# A helical minibinder against a PadR family regulator

The starting design was an 81-residue minibinder that laid its second and third helices against its target, a PadR family transcriptional regulator from Bacillota.

Target sequence: MSEVYLEKSYWVGLIKMSLSRLFILRVLYEEPLHGYEISKRIDVITKGCCAPTEGALYPVLHEFAEGGYLNCQTQVVDGRQRKVYSITKKGEEAYRVAIEAWEETAKALLKAKKSL

Starting design: MTIKEKAEELIEVFEELIEELKDDPFMRMLLKEQLKQARYYRDFGDEDDPEIAEAFEFLYAYAQEIIDMGRRILEEQRRNQ

This is the structural model for those sequences.
Amino acid sequence: MSEVYLEKSYWVGLIKMSLSRLFILRVLYEEPLHGYEISKRIDVITKGCCAPTEGALYPVLHEFAEGGYLNCQTQVVDGRQRKVYSITKKGEEAYRVAIEAWEETAKALLKAKKSL
Amino acid sequence: MTIKEKAEELIEVFEELIEELKDDPFMRMLLKEQLKQARYYRDFGDEDDPEIAEAFEFLYAYAQEIIDMGRRILEEQRRNQ
Repeated sequence: MSEVYLEKSYWVGLIKMSLSRLFILRVLYEEPLHGYEISKRIDVITKGCCAPTEGALYPVLHEFAEGGYLNCQTQVVDGRQRKVYSITKKGEEAYRVAIEAWEETAKALLKAKKSL
Repeated sequence: MTIKEKAEELIEVFEELIEELKDDPFMRMLLKEQLKQARYYRDFGDEDDPEIAEAFEFLYAYAQEIIDMGRRILEEQRRNQ
């Protein structure tokens, strides 16, 4: 149990739980996306850090849509029905708040690294 | 088993483990997040939507690993008492 703090996976899990919602808003801030693209895009831009788990994606998208942070529309793409998510003005505001909240943490982390 | 039936099974196990792991805040937090996800699939898991069905398969597989981890932690706690 106390050995868990030596495992990178423990720390990565905490980061994913805290940051995946921010990065969902981030990628949708740039353009509307299909659900399957959201996790892939986050994975690319965060280099594997912060994409939600596959099982968590749709529950989080649902939560954001219920709260008015995203719109969800069904489209036919290549003969298949797919849900397209787009950020709302409320979602853009939430994204800006989230960036502000994490900016100070990022500065503190970079300072801590310099002391190694 | 349907997505709803599997999700209901997971919910029961998660609720039990959360009650029994009162002294492990990280595991409780992880189980509570999994519980929230399972409840989504119980209520909204559309088996005819291939993206939802695939996402649930990942959740279900990961849930087994989390349940195994929680049970091992409980066994260790009981032996150290």

All structures and binding effects described here were computed, not measured.

Binder helix 2 ran from target Y10, L14 and M17 to the target helix spanning E54 to E63. Binder helix 3 met target E54, G55, Y58 and R82, and its far end reached the target's N-terminus. Each variant was made from the running best and compared with it; all mutations were in the binder.

## Along helix 2

F26→G removed a ring that rested against target Y10 and L14. The variant was predicted to bind more tightly and became the running best. Glycine only grazed those residues, but binder L30 now met target Y10 and G13, and binder D24 hydrogen-bonded to target Y5, although binder A55 lost touch with target Y58. Removing bulk probably let neighbouring residues settle closer.

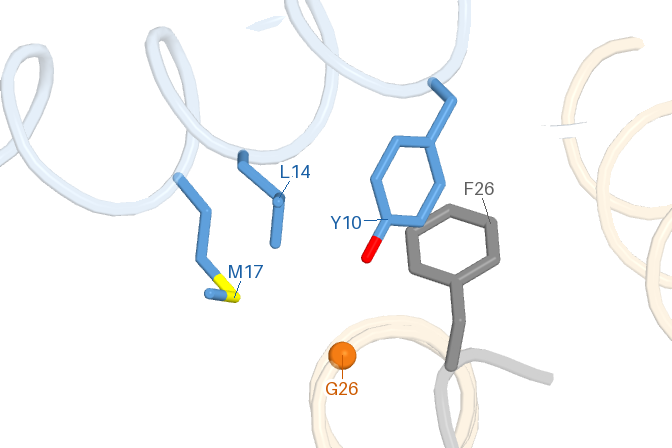
F26→G beside target Y10, L14 and M17, with the old side chain gray, the new residue orange and target residues blue. Here and below, any dashes link polar atoms that lie close in one sampled model; the text counts only contacts that most of the models share.

Y40→T shortened a side chain lying across target Y58, P59 and H62. Predicted binding was weaker, so tyrosine stayed. Threonine reached the same residues but probably covered them less fully, and amid nearby shifts binder E51 lost its hydrogen bond to target Y58.

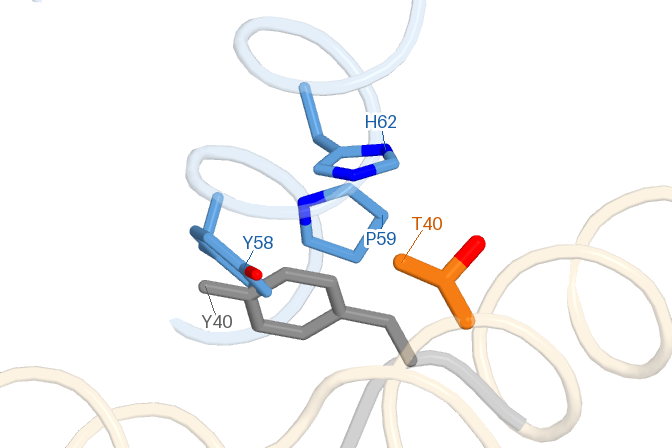
Y40→T with target Y58, P59 and H62.

Y41→L replaced a tyrosine that hydrogen-bonded to the backbone of target G55 and leaned on target P59. The mutation was predicted to be severely damaging and was dropped. The binder could no longer be placed reliably, suggesting that the ring and its hydroxyl helped fix its position.

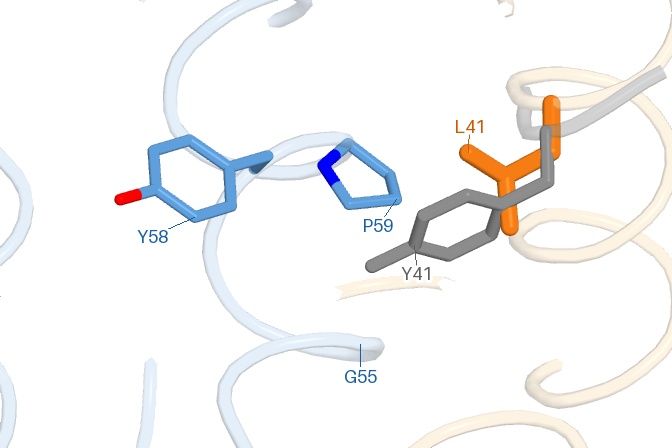
Y41→L with target G55, Y58 and P59.

## Helix 3 and the target's N-terminus

I73→H put a polar ring where isoleucine touched target V4. This variant was predicted to bind more weakly and was set aside. Histidine still met that valine, and binder A55 regained target Y58, but a polar ring may be a poorer partner for valine's methyl groups.

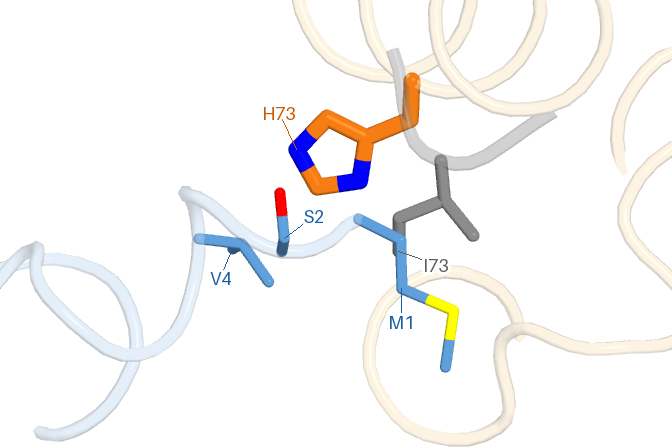
I73→H near target M1, S2 and V4.

Next door, R72→H altered an arginine that formed a salt bridge with target E7. The change was predicted to be damaging, and arginine was retained. Histidine, shorter and mostly uncharged, only brushed target S2, so the missing charge pair was the likely cost.

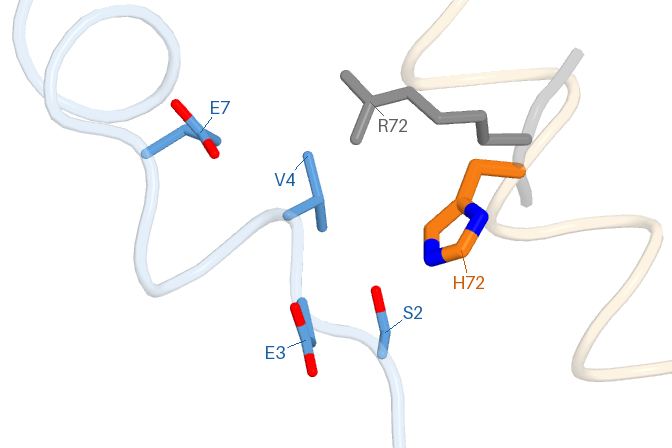
R72→H near target S2, E3, V4 and E7.

I73→R exchanged the isoleucine against target V4 for a long, charged side chain. Predicted binding was weaker, leaving the running best unchanged. Arginine left the valine and hydrogen-bonded to target S2, apparently a poor trade for a nonpolar contact, even with binder Y41 closer against target G55.

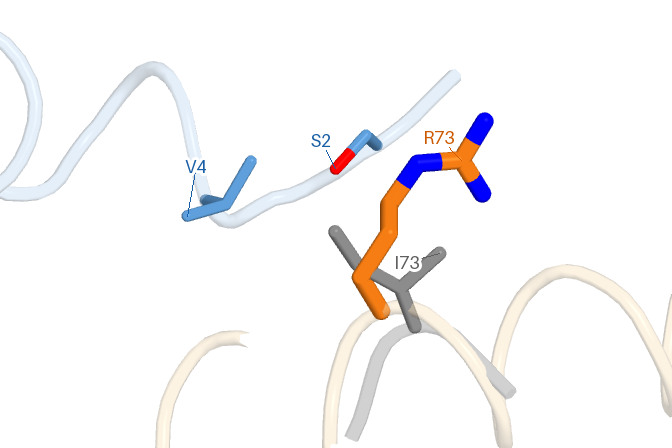
I73→R near target S2 and V4.

## Around target P59 and R80

Q37→F placed an aromatic ring where glutamine lay against target A56 and P59. It was predicted to be advantageous and was carried forward. Phenylalanine kept both contacts and reached target V60, probably suiting this nonpolar patch better than an amide did. Farther away, binder E76 gained a hydrogen bond to the backbone of target E3.

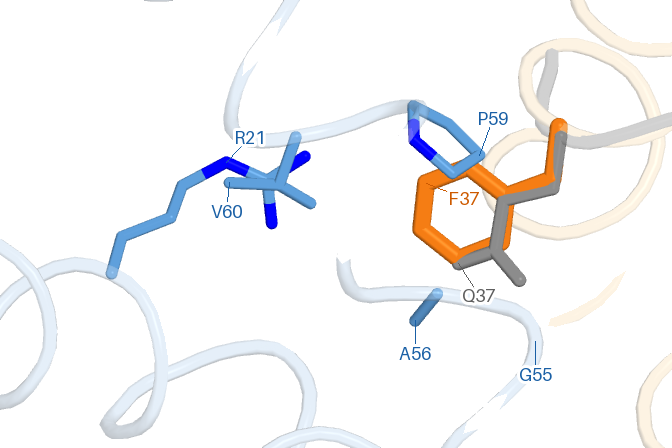
Q37→F among target R21, G55, A56, P59 and V60.

P50→Y changed a proline that touched target R80 at the start of binder helix 3. Predicted binding was about the same, and proline stayed. Tyrosine found no lasting partner, which suggested that the original contact contributed little.

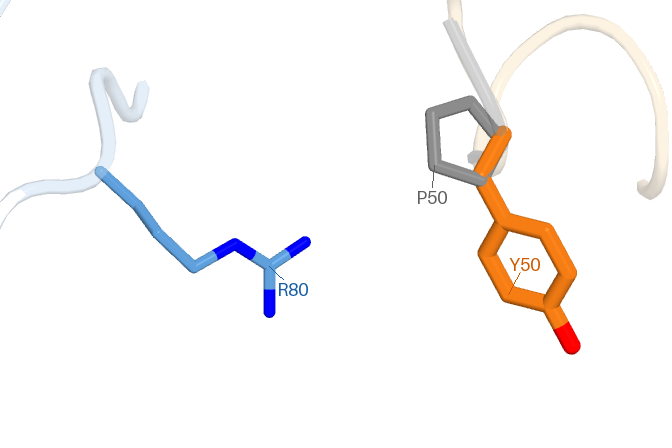
P50→Y beside target R80.

Y41→M substituted a flexible side chain for the tyrosine touching target P59 and bonded to the target G55 backbone. The variant was predicted to bind far more weakly and was discarded. As with leucine, no dependable bound arrangement emerged. Hydrophobicity alone seemed insufficient, though neither variant separated the ring's role from the hydroxyl's.

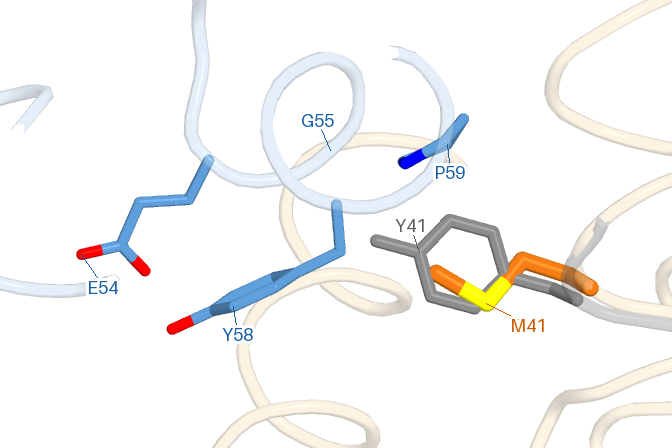
Y41→M with target E54, G55, Y58 and P59.

## The target's N-terminal region and G55

G26→L and L59→N came together, at positions that had only skimmed target Y10 and L14, and target G55, respectively. The pair was predicted to be damaging, and neither was kept. Binder L26 scarcely reached target Y10, binder N59 sat against target G55, and binder E76 lost its bond to the target E3 backbone. Either restored bulk or added polarity could have been responsible.

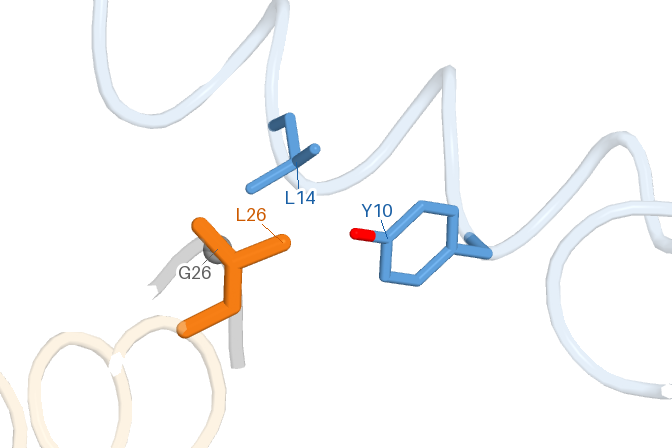
G26→L beside target Y10 and L14.

E76→Y replaced a glutamate hydrogen-bonded to target S2 and the backbone of target E3. The mutation was predicted to be tolerated, without a gain, and was not adopted. Tyrosine lay against target M1 and S2, perhaps making up in surface contact for the lost hydrogen bonds.

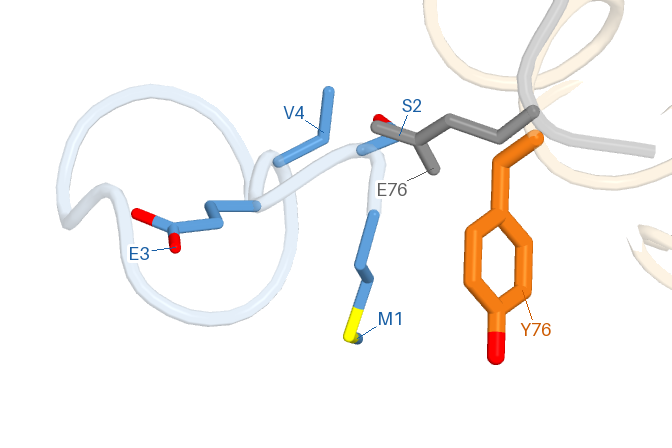
E76→Y near target M1, S2, E3 and V4.

## Around target E54, Y58 and H62

F58→Y added a hydroxyl to the binder ring resting on target E54. Predicted binding hardly changed, so phenylalanine remained. Tyrosine made the same contact, and its hydroxyl apparently found nothing useful to bond with.

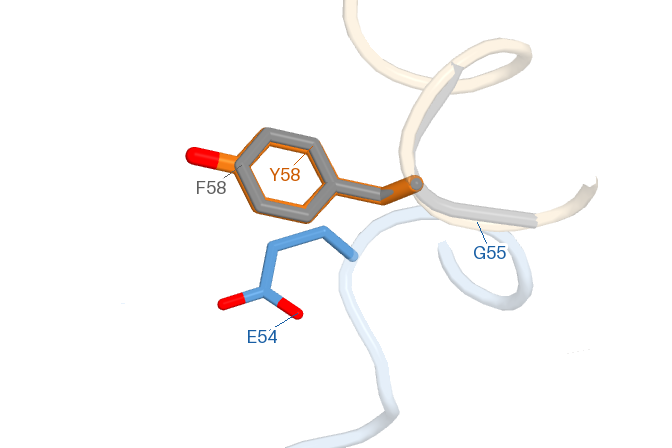
F58→Y beside target E54 and G55.

E51→L and I73→M were made together. The glutamate had hydrogen-bonded to target Y58 and paired with target R82, while the isoleucine touched target V4. Predicted binding was stronger, and both mutations entered the running best. Leucine nestled against target Y36 and R82, methionine kept the valine contact, and binder D24 drew against target Y5 and hydrogen-bonded to target Y10. Better nonpolar fit was plausible at either site, so neither mutation could be credited alone.

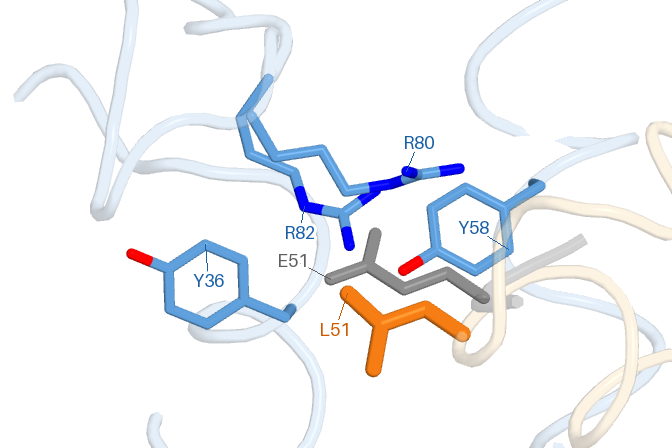
E51→L among target Y36, Y58, R80 and R82.

A55→T enlarged an alanine tucked against target E54 and Y58. The variant was predicted to bind more weakly and was dropped. Threonine kept those contacts, but binder L51 lost target Y36, as though the branched side chain had nudged helix 3 outward.

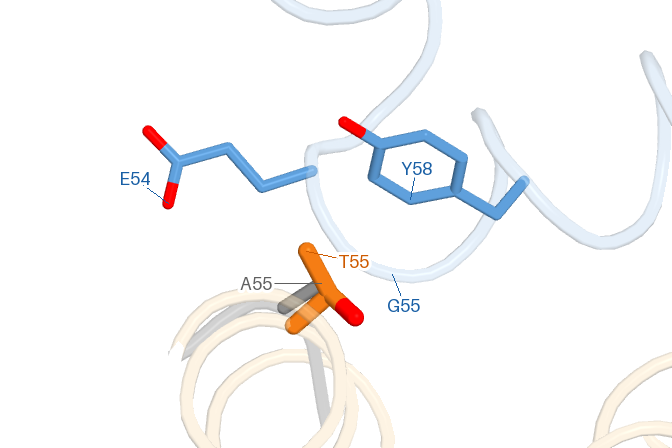
A55→T with target E54, G55 and Y58.

On helix 2, F44→Y gave a hydroxyl to the ring touching target H62. It was predicted to be tolerated but brought no advantage, and the running best stood. The contact persisted, suggesting that either ring served equally well.

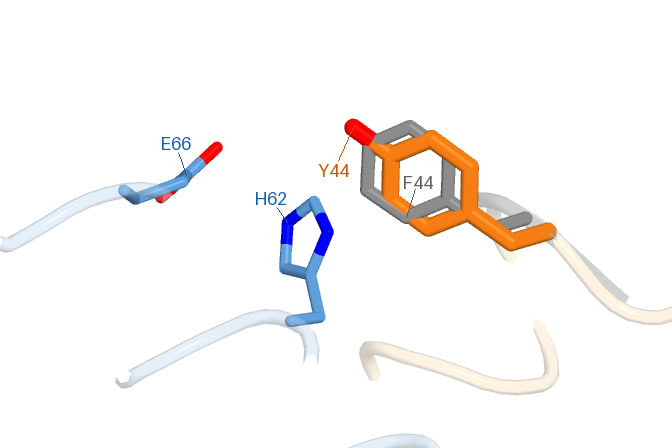
F44→Y beside target H62 and E66.

I52→E introduced a charge where isoleucine pressed against target Y58. This was predicted to be damaging, so isoleucine was kept. Glutamate held no stable contact with the target, probably because a carboxylate prefers water to an aromatic face.

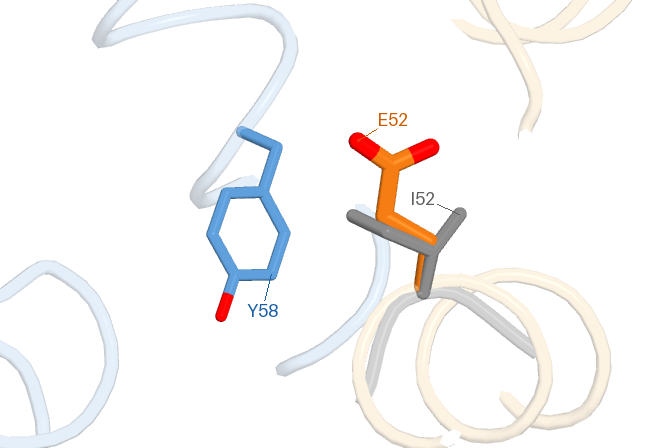
I52→E beside target Y58.

F58→D swapped the binder ring on target E54 for a short acidic side chain. The variant was predicted to bind more tightly and became the running best. Aspartate hydrogen-bonded to the backbone of target E54 and G55, while binder M69 gained contact with target S9. Target E54 and G55 begin a helix, where backbone NH groups lack their usual partners. Capping them probably outweighed repulsion from the target glutamate.

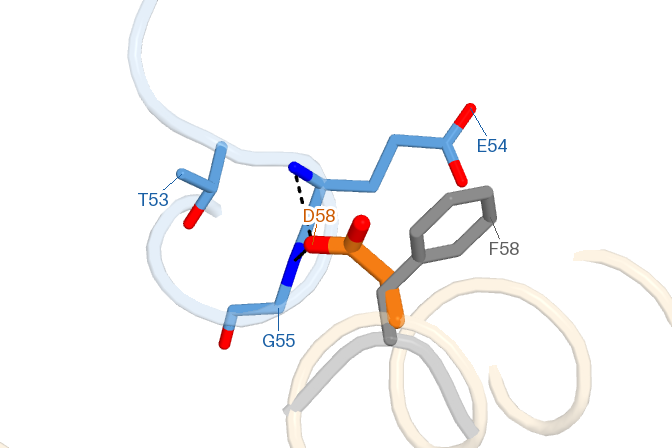
F58→D with target T53, E54 and G55.

A55→F put a large ring in place of the alanine against target E54 and Y58. Predicted binding was weaker, and alanine stayed. Both contacts survived and binder L51 gained target Y58, so the contacts did not explain the result. Together with the threonine variant, it hinted at limited room.

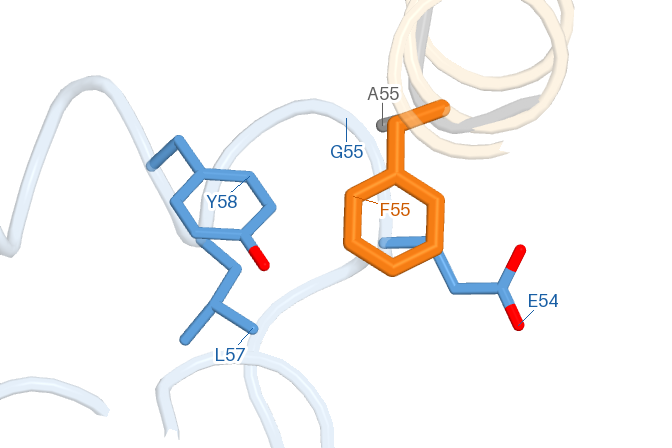
A55→F with target E54, G55, L57 and Y58.

## The whole interface

The overall best design carried F26→G, Q37→F, E51→L, F58→D and I73→M. It was predicted to bind far more tightly than the start, with a confidently modelled interface.

Final design: MTIKEKAEELIEVFEELIEELKDDPGMRMLLKEQLKFARYYRDFGDEDDPLIAEAFEDLYAYAQEIIDMGRRMLEEQRRNQ

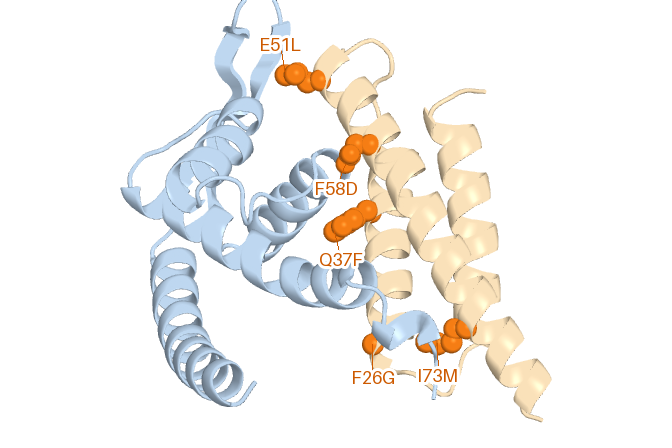
The final complex, with the target pale blue, the binder pale orange and side chains that differ from the start as orange spheres.

The predictions favored an aromatic core around target P59, made of binder F37, Y40 and especially Y41, with its bond to the target G55 backbone. On binder helix 3, they favored nonpolar I52 against target Y58, a small residue at 55, and aspartate at 58 to cap the target helix. Toward the target's N-terminus, they favored glycine at binder position 26, arginine at 72 for target E7, and a nonpolar side chain at 73 for target V4. Binder L51 and M73 were supported only as a pair, while positions 44, 50 and 76 tolerated tyrosine.

The binder changes predicted to be most damaging replaced Y41 with leucine or methionine. The predictions also argued against shrinking Y40, enlarging A55, giving up the salt bridge at 72, and placing polar or charged side chains at 52 or 73.